Designing a helical minibinder against a Pseudomonas DUF3486 protein

The target is a DUF3486 family protein from Pseudomonas, and the sequence used here may be one domain of it. Its site lies on the helices toward the C-terminus and the short tail that follows them.

Target sequence: MGKKSTIDTLPEGLRAELLSNYRTHPAWTINDHTDWLSDKGFEISRSAVHRYLTTRSSIPLTPEQQMFAEQVRLSCLEVAASVYKGEDPEGLMLVAERLLSWVRTLD

Starting binder: SFKMMKLMRLSMKFRKEFKKSLKKAIKDFREKKKKKKKKKEDEEEEEEELLFFLARFLRRQYRNFRRKMNRLLEKLEKQ

This is the structural model for those sequences.
């Protein structure tokens, strides 16, 4: 009996967090995700992580998850608008995107 | 649907309270910094500090909102 993917042995909450990291950290490489698991005490091969993330990342958001995501984006825009002193929309959006990136590290 | 209507009401309440909390947080941050600093070069550094502070504020607000949302959804599933 060959060994199944070690990702299937991860706690369900950790698997959900791994998927959340993939969606919220688009600049992370697969090695970054693998290192994150190693820091949690789980040694999973790069290829297993890559397969899991690429096959599961297309799961559509539930309406509840989409509502939450929209609220986060609105709040980031509101914060950016409250502190941005320029009048160009491109600069405002850069501030909002910086905020969004930081907020998403919690997911 | 009934579930989504309840979630929208929670979101509207969160939005109203968030606006109040944001104004207060910015005011309190700037008040504290005015007592400590006075130089022009510090203004750019202060703006970066404000953004970092507000990012942490946002994280806290949405952690609390996510918790309230999950609790509401759990309650509705038991009915």
């Amino acid at each position: 009996m060959g060994k199944k993917s070690t990702i299937d042995t991860l706690p369900e909450g950790l698997r959900a967090e791994l998927l959340s990291n993939y969606r919220t950290h688009p600049a992370w490489t697969i090695n970054d995700h693998t290192d994150w698991l190693s820091d949690k005490g789980f040694e999973i091969s790069r290829s297993a992580v890559h397969r899991y993330l690429t096959t599961r990342s297309s799961i559509p958001l539930t309406p509840e998850q989409q509502m939450f995501a929209e609220q986060v984006r609105l709040s980031c825009l509101e914060v950016a608008a409250s502190v941005y002193k320029g009048e160009d929309p491109e600069g405002l959006m850069l501030v909002a995107e910086r905020l969004l990136s930081w907020v998403r590290t919690l997911d | 649907s009934f579930k989504m209507m309840k979630l929208m009401r929670l979101s509207m309440k969160f939005r109203k309270e968030f606006k109040k909390s944001l104004k207060k947080a910015i005011k309190d941050f700037r008040e504290k910094k005015k007592k400590k600093k006075k130089k022009k070069e510090d203004e750019e550094e202060e703006e970066e500090e404000l953004l970092f502070f507000l990012a942490r504020f946002l994280r806290r607000q949405y952690r609390n909102f996510r918790r309230k949302m999950n609790r509401l959804l759990e309650k509705l599933e038991k009915q």

The binder has 79 residues and meets the site with two helices. On the target, helix 1 runs along M67, Q71, S75 and E78, while helix 2 covers F68, V79, L99 and W102. All structures here are predicted, and every binding outcome is computed from them rather than measured. Each trial makes a pair of binder mutations in the parent, the best design up to that point.

Trial 1. L22Y/E48D is predicted to weaken binding. In helix 1, L22 packs against target E78 and V79; tyrosine keeps V79 and trades E78 for packing and a hydrogen bond with S82. In helix 2, the shorter D48 loses the salt bridge that E48 makes to target R98. Binder R15 also gives up its hydrogen bonds to target Q71. The new bond to S82 does not seem to offset these losses.

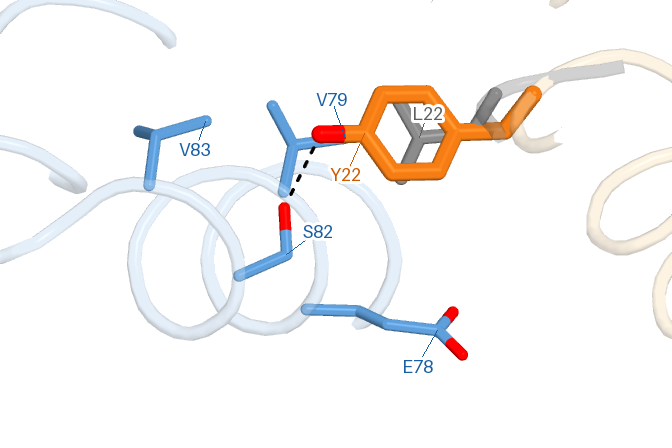
L22Y near target E78, V79, S82 and V83, with the old side chain in gray, the new one in orange and the target's residues in blue. Here and below, any dashes link polar atoms that lie close in one sampled model; the text goes by what most predictions agree on, which may be fewer bonds.

Trial 2. L22H/L51M is a poorer predicted binder than the parent. H22 keeps leucine's contacts and adds a hydrogen bond to target S82. In helix 2, M51 still touches target L99 but shifts from W102 to V95. A polar ring beside target V79 or a flexible methionine in place of leucine could be the cost, though the contacts do not settle which.

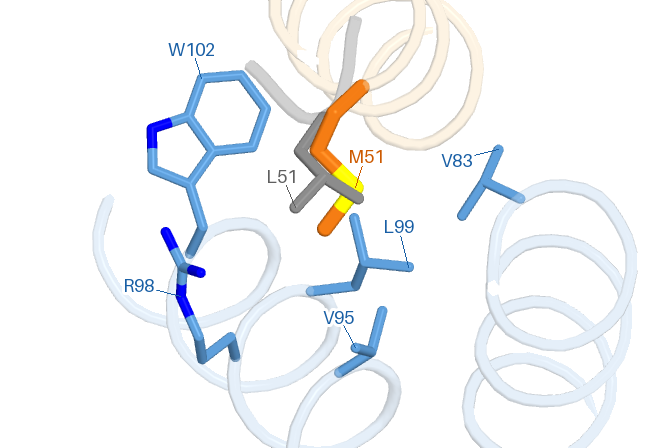
L51M with target V83, V95, R98, L99 and W102.

Trial 3. With S11P/R15Y, computed binding goes down sharply, and the binder can no longer be placed reliably. In the parent, S11 rests on target Q71, while R15 hydrogen-bonds to Q71 and S75 and forms a salt bridge with E78. Proline is likely to disrupt helix 1, and tyrosine lacks the charge to pair with that glutamate. Either could account for the result.

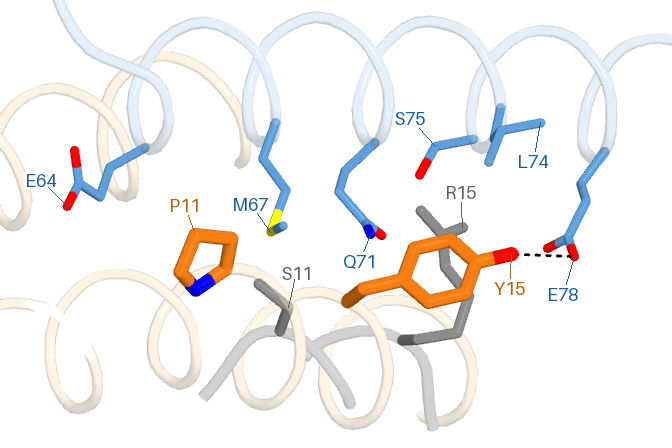
S11P and R15Y with target E64, M67, Q71, L74, S75 and E78.

Trial 4. S11I/E47F is predicted to strengthen binding greatly and becomes the parent. I11 lies against target Q71 as serine does, but offers more nonpolar surface. In helix 2, E47 only grazes target V83, whereas F47 packs on both V83 and V95, a hydrophobic patch better suited to a ring than to a carboxylate. Other contacts form too: binder M8 with target M67, binder I26 with target V83, and binder L51 with target V95. Broader hydrophobic burial probably explains the gain, though neither mutation is tested alone.

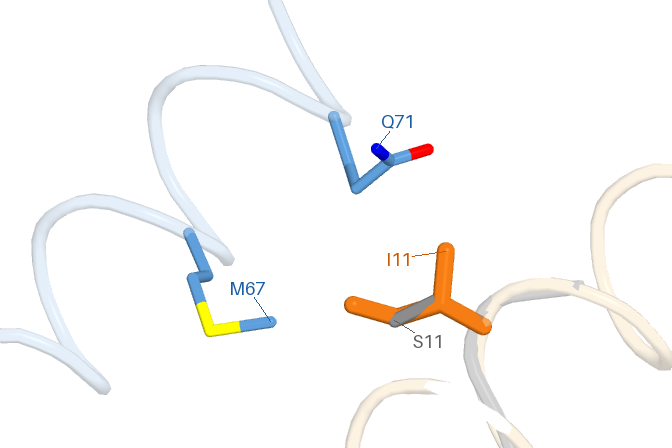
S11I with target M67 and Q71, the old binder laid onto the new pose.

Trial 5. L58A/R66N is predicted to destabilize the complex severely, leaving no dependable pose. L58 sits at the center of the helix 2 face, against target S75, C76, V79, L99 and V103, and alanine would leave much of that pocket empty. R66 touches only target F68 in this parent. The loss of the buried leucine is therefore the more plausible cause.

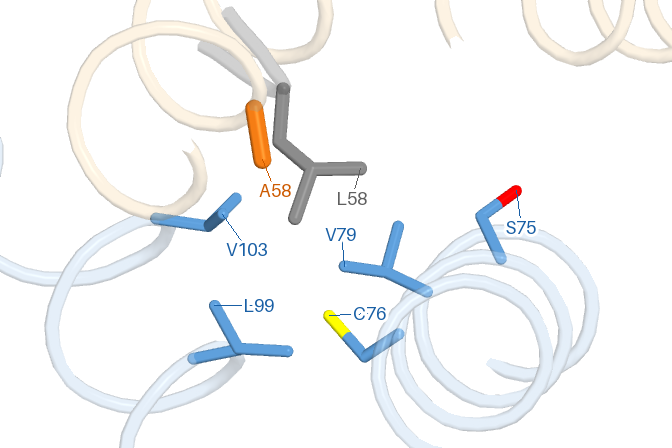
L58A with target S75, C76, V79, L99 and V103.

Trial 6. R15L/R59N is a much poorer predicted binder, with no well-defined placement. The parent's R15 lies on target L74 and makes polar bonds to Q71, S75 and E78; leucine could offer only the packing. In helix 2, R59 stretches over target V103 and L106, which the short asparagine would struggle to cover. Both losses may matter.

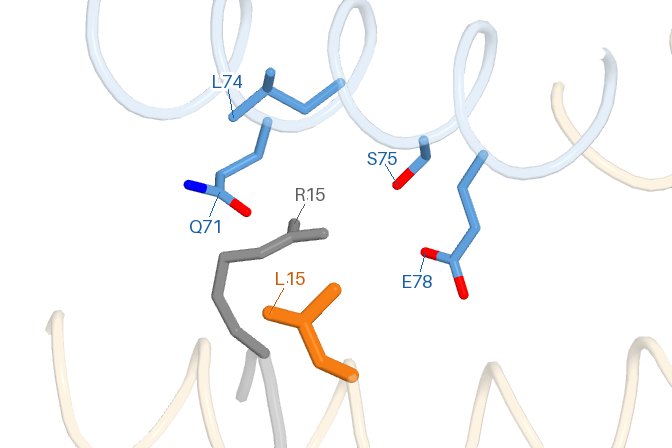
R15L with target Q71, L74, S75 and E78.

Trial 7. Computed binding falls steeply with I26Y/F47Y. I26 and F47 both pack on target V83, and F47 also covers V95. The tyrosines only skim this surface, and binder L51 loses target V95 as well. Added bulk at 26 or a hydroxyl at 47 may prevent a close fit over the valines. A new contact between binder N70 and target A27, outside the site, does not compensate.

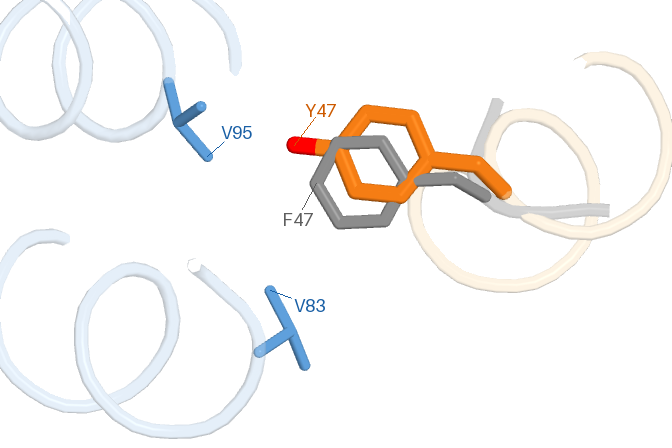
F47Y with target V83 and V95.

Trial 8. L7M/R66N is predicted to weaken binding. Near the start of helix 1, M7 touches target E64 and M67 just as leucine does, and N66 retains target F68. Binder R15 loses a hydrogen bond to target Q71, but the contacts otherwise explain little. R66N is compatible with a bound pose here, which adds to the suspicion that L58A drives the collapse in trial 5.

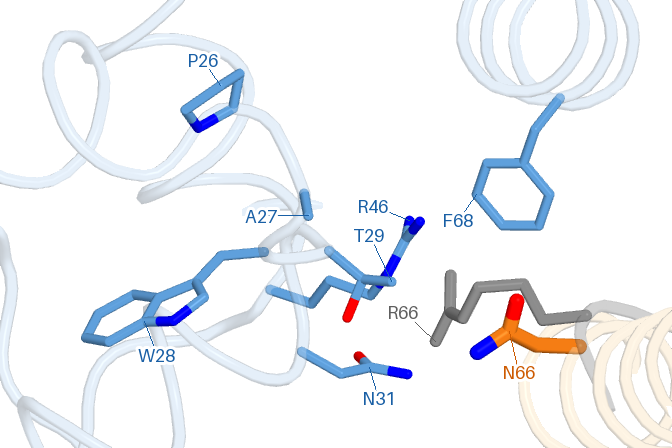
R66N with target F68 and, from earlier in that chain, P26, A27, W28, T29, N31 and R46.

Trial 9. M4L/F65I is predicted to destabilize the complex. At the start of helix 1, L4 keeps target E64 but exchanges methionine's contact with M67 for P63. In helix 2, F65 packs against the ring of target F68, which isoleucine hardly reaches. The salt bridge from binder K3 to target E64 also disappears, suggesting that this end of the interface loosens.

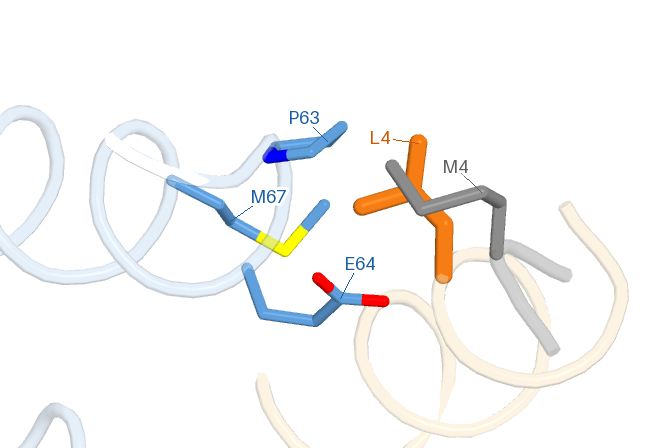
M4L with target P63, E64 and M67.

Trial 10. K3F/I26W sends computed binding far down, and the pose becomes uncertain. Phenylalanine cannot replace the salt bridge between K3 and target E64. Farther along helix 1, tryptophan is much larger than the isoleucine that fits against target V83. Lost charge pairing and a poor fit are both possible causes.

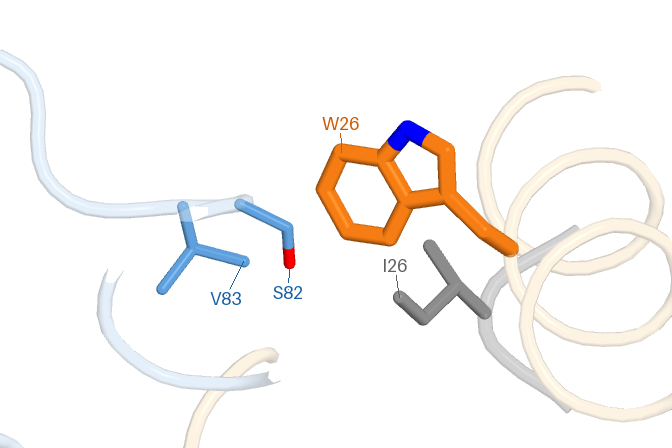
I26W with target S82 and V83.

Trial 11. L7S/R67E is predicted to weaken binding substantially. L7 packs on target E64 and M67, while the small, polar serine only brushes E64. Binder position 67 has no lasting target contact as either residue. The binder also loses its K3 salt bridge and some packing on target W102 and C76. This points toward a need for nonpolar bulk at 7, although the charge reversal could act indirectly.

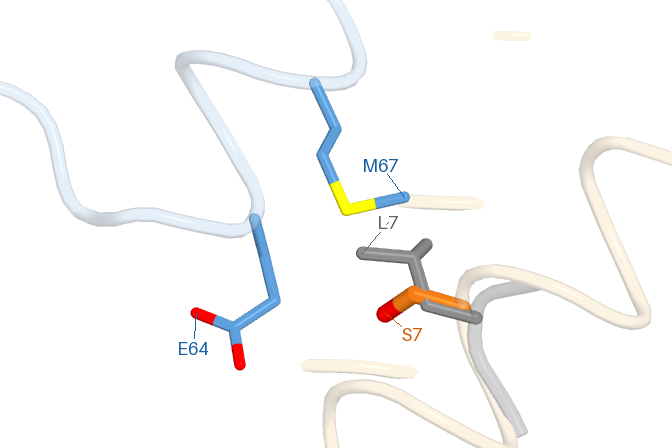
L7S with target E64 and M67.

Trial 12. F18L/I26L is a far poorer predicted binder and yields no trustworthy pose. In the middle of helix 1, F18 spreads over target S75, E78 and V79, a surface that leucine would cover less fully. L26 would present a differently branched side chain to target V83. Both mutations preserve hydrophobicity, so shape appears to matter at one or both positions.

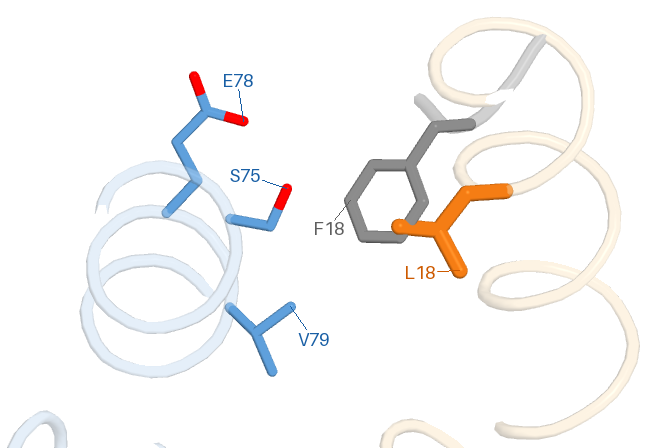
F18L with target S75, E78 and V79.

Trial 13. With K19R/Y62L, computed binding goes up, and this design becomes the parent. In helix 1, K19 merely rests against target E78, whereas R19 forms a salt bridge with it. In helix 2, Y62 packs on target F68, Q71, V72 and S75 and hydrogen-bonds to Q71 and S75. L62 gives up those bonds and settles against target V72 and V103. The gain may come from the new charge pair, from leucine suiting the valines, or from both.

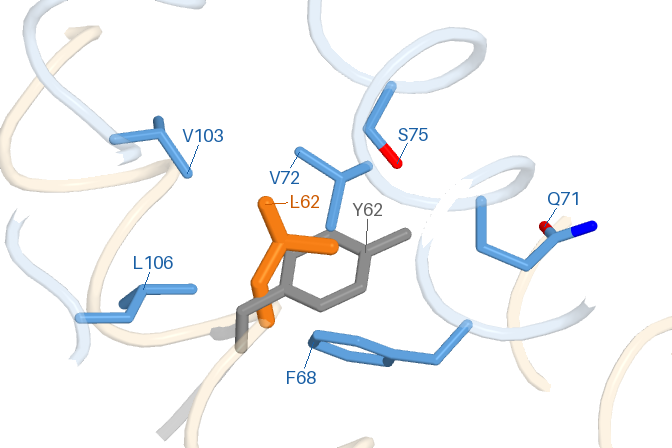
Y62L with target F68, Q71, V72, S75, V103 and L106.

Trial 14. L54Q/L73N is predicted to destabilize the complex greatly, and no reliable arrangement emerges. Both leucines belong to helix 2: L54 packs on target V79 in the hydrophobic core, and L73 on target E64 at the edge. Burying a polar amide beside V79 is probably costly, while asparagine at 73 would shorten the side chain and favor the helix less.

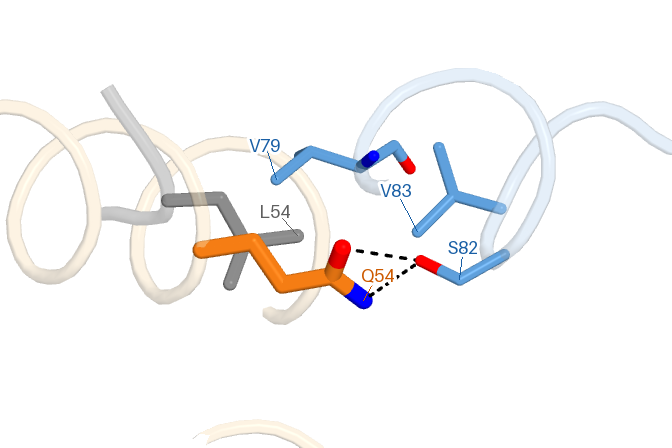
L54Q with target V79, S82 and V83.

Trial 15. L7F/R15E is a poorer predicted binder than the parent. F7 keeps target M67 and adds E64. E15 retains a hydrogen bond to target Q71 but loses S75 and L74, and it puts a negative charge beside E78 in place of a salt bridge. Repulsion is a reasonable explanation, though the binder also loses its K3 salt bridge and some packing at I11 and L58.

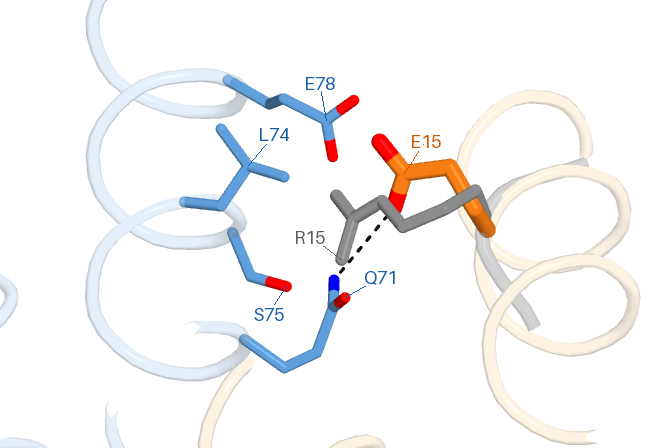
R15E with target Q71, L74, S75 and E78.

Trial 16. I11V/F52L leaves computed binding about the same, so the parent stays. V11 preserves isoleucine's packing on target M67 and Q71. In helix 2, F52 lies against target W102, while L52 makes only glancing contact with W102 and L106. Binder R59 gains a hydrogen bond to the backbone of target L106. Both positions seem to tolerate a smaller hydrophobic residue, unless opposing effects cancel.

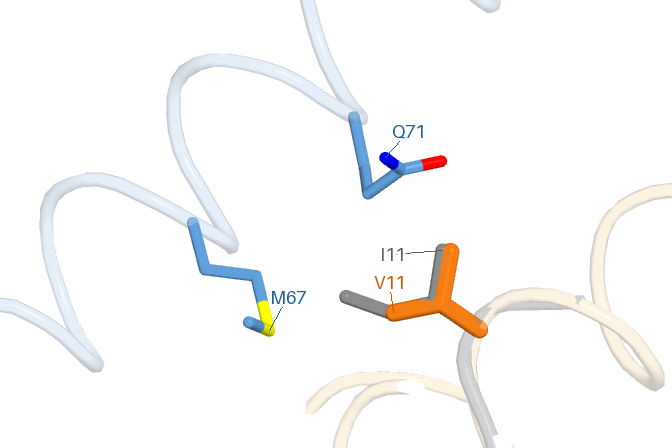
I11V with target M67 and Q71, the old binder superposed on the new pose.

Trial 17. E46I/R66K makes little difference to predicted binding and is not carried forward. Position 46, in helix 2, stays clear of the target with either side chain. In this parent, R66 packs on target F68, hydrogen-bonds to the backbone of L106 and forms a salt bridge with D107. Lysine keeps only the packing, which suggests that these bonds to the target's tail contribute little.

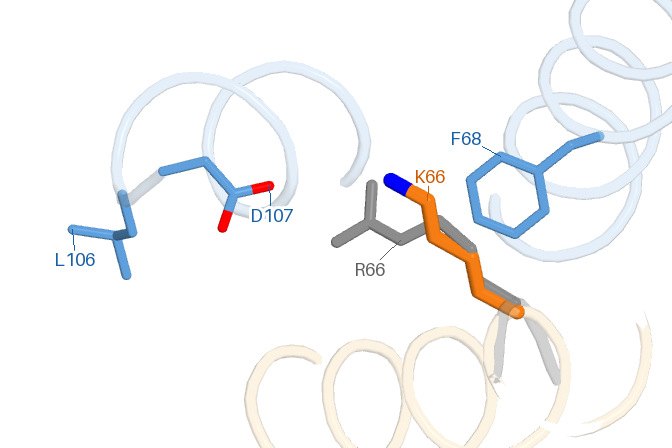
R66K with target F68, L106 and D107.

The best design overall comes from trial 13 and carries S11I/K19R/E47F/Y62L. It is a much better predicted binder than the start, and its interface is modelled with confidence.

Final binder: SFKMMKLMRLIMKFRKEFRKSLKKAIKDFREKKKKKKKKKEDEEEEFEELLFFLARFLRRQLRNFRRKMNRLLEKLEKQ

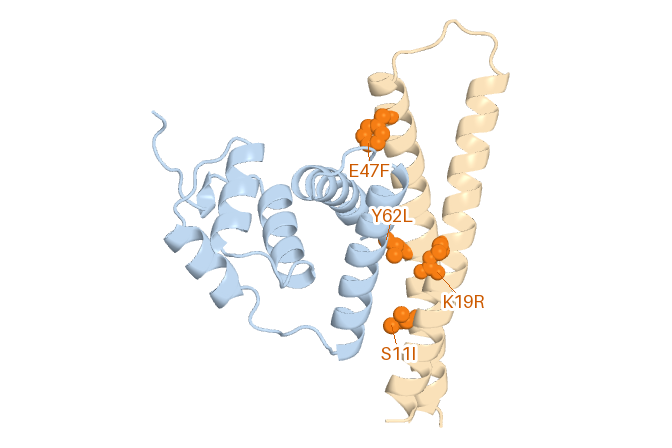
The whole final complex, with the target in pale blue, the binder in pale orange and the side chains that differ from the start as orange spheres.

The predictions favor a continuous, well-fitted hydrophobic face, though paired mutations make each single-position preference an inference. On the binder, L58 fills the pocket around target C76, V79, L99 and V103, with F18, L22 and L54 also covering V79 and L62 meeting V72 and V103. I26 and F47 cover target V83, and F47 and L51 reach V95. Toward the other end, binder M4, L7 and isoleucine or valine at 11 lie on target M67, and binder F65 lies on target F68.

Along the polar flank, the predictions favor positive charge: binder R15 and R19 against target E78, with R15 also bonding to Q71 and S75. Binder K3 pairs with target E64, and binder E48 with target R98. Binder positions 46, 52 and 66 appear to allow some variation.

The changes to avoid, on these predictions, are small or polar replacements for binder L7, L54 and L58, proline within helix 1, and the loss of arginine at 15. Tyrosine, tryptophan and even leucine at 26 all appear in much weaker predicted binders, as do leucine at 18 and tyrosine at 47. Designs that add a hydrogen bond from position 22 to target S82 show no predicted benefit, so close nonpolar packing and complementary charge deserve priority.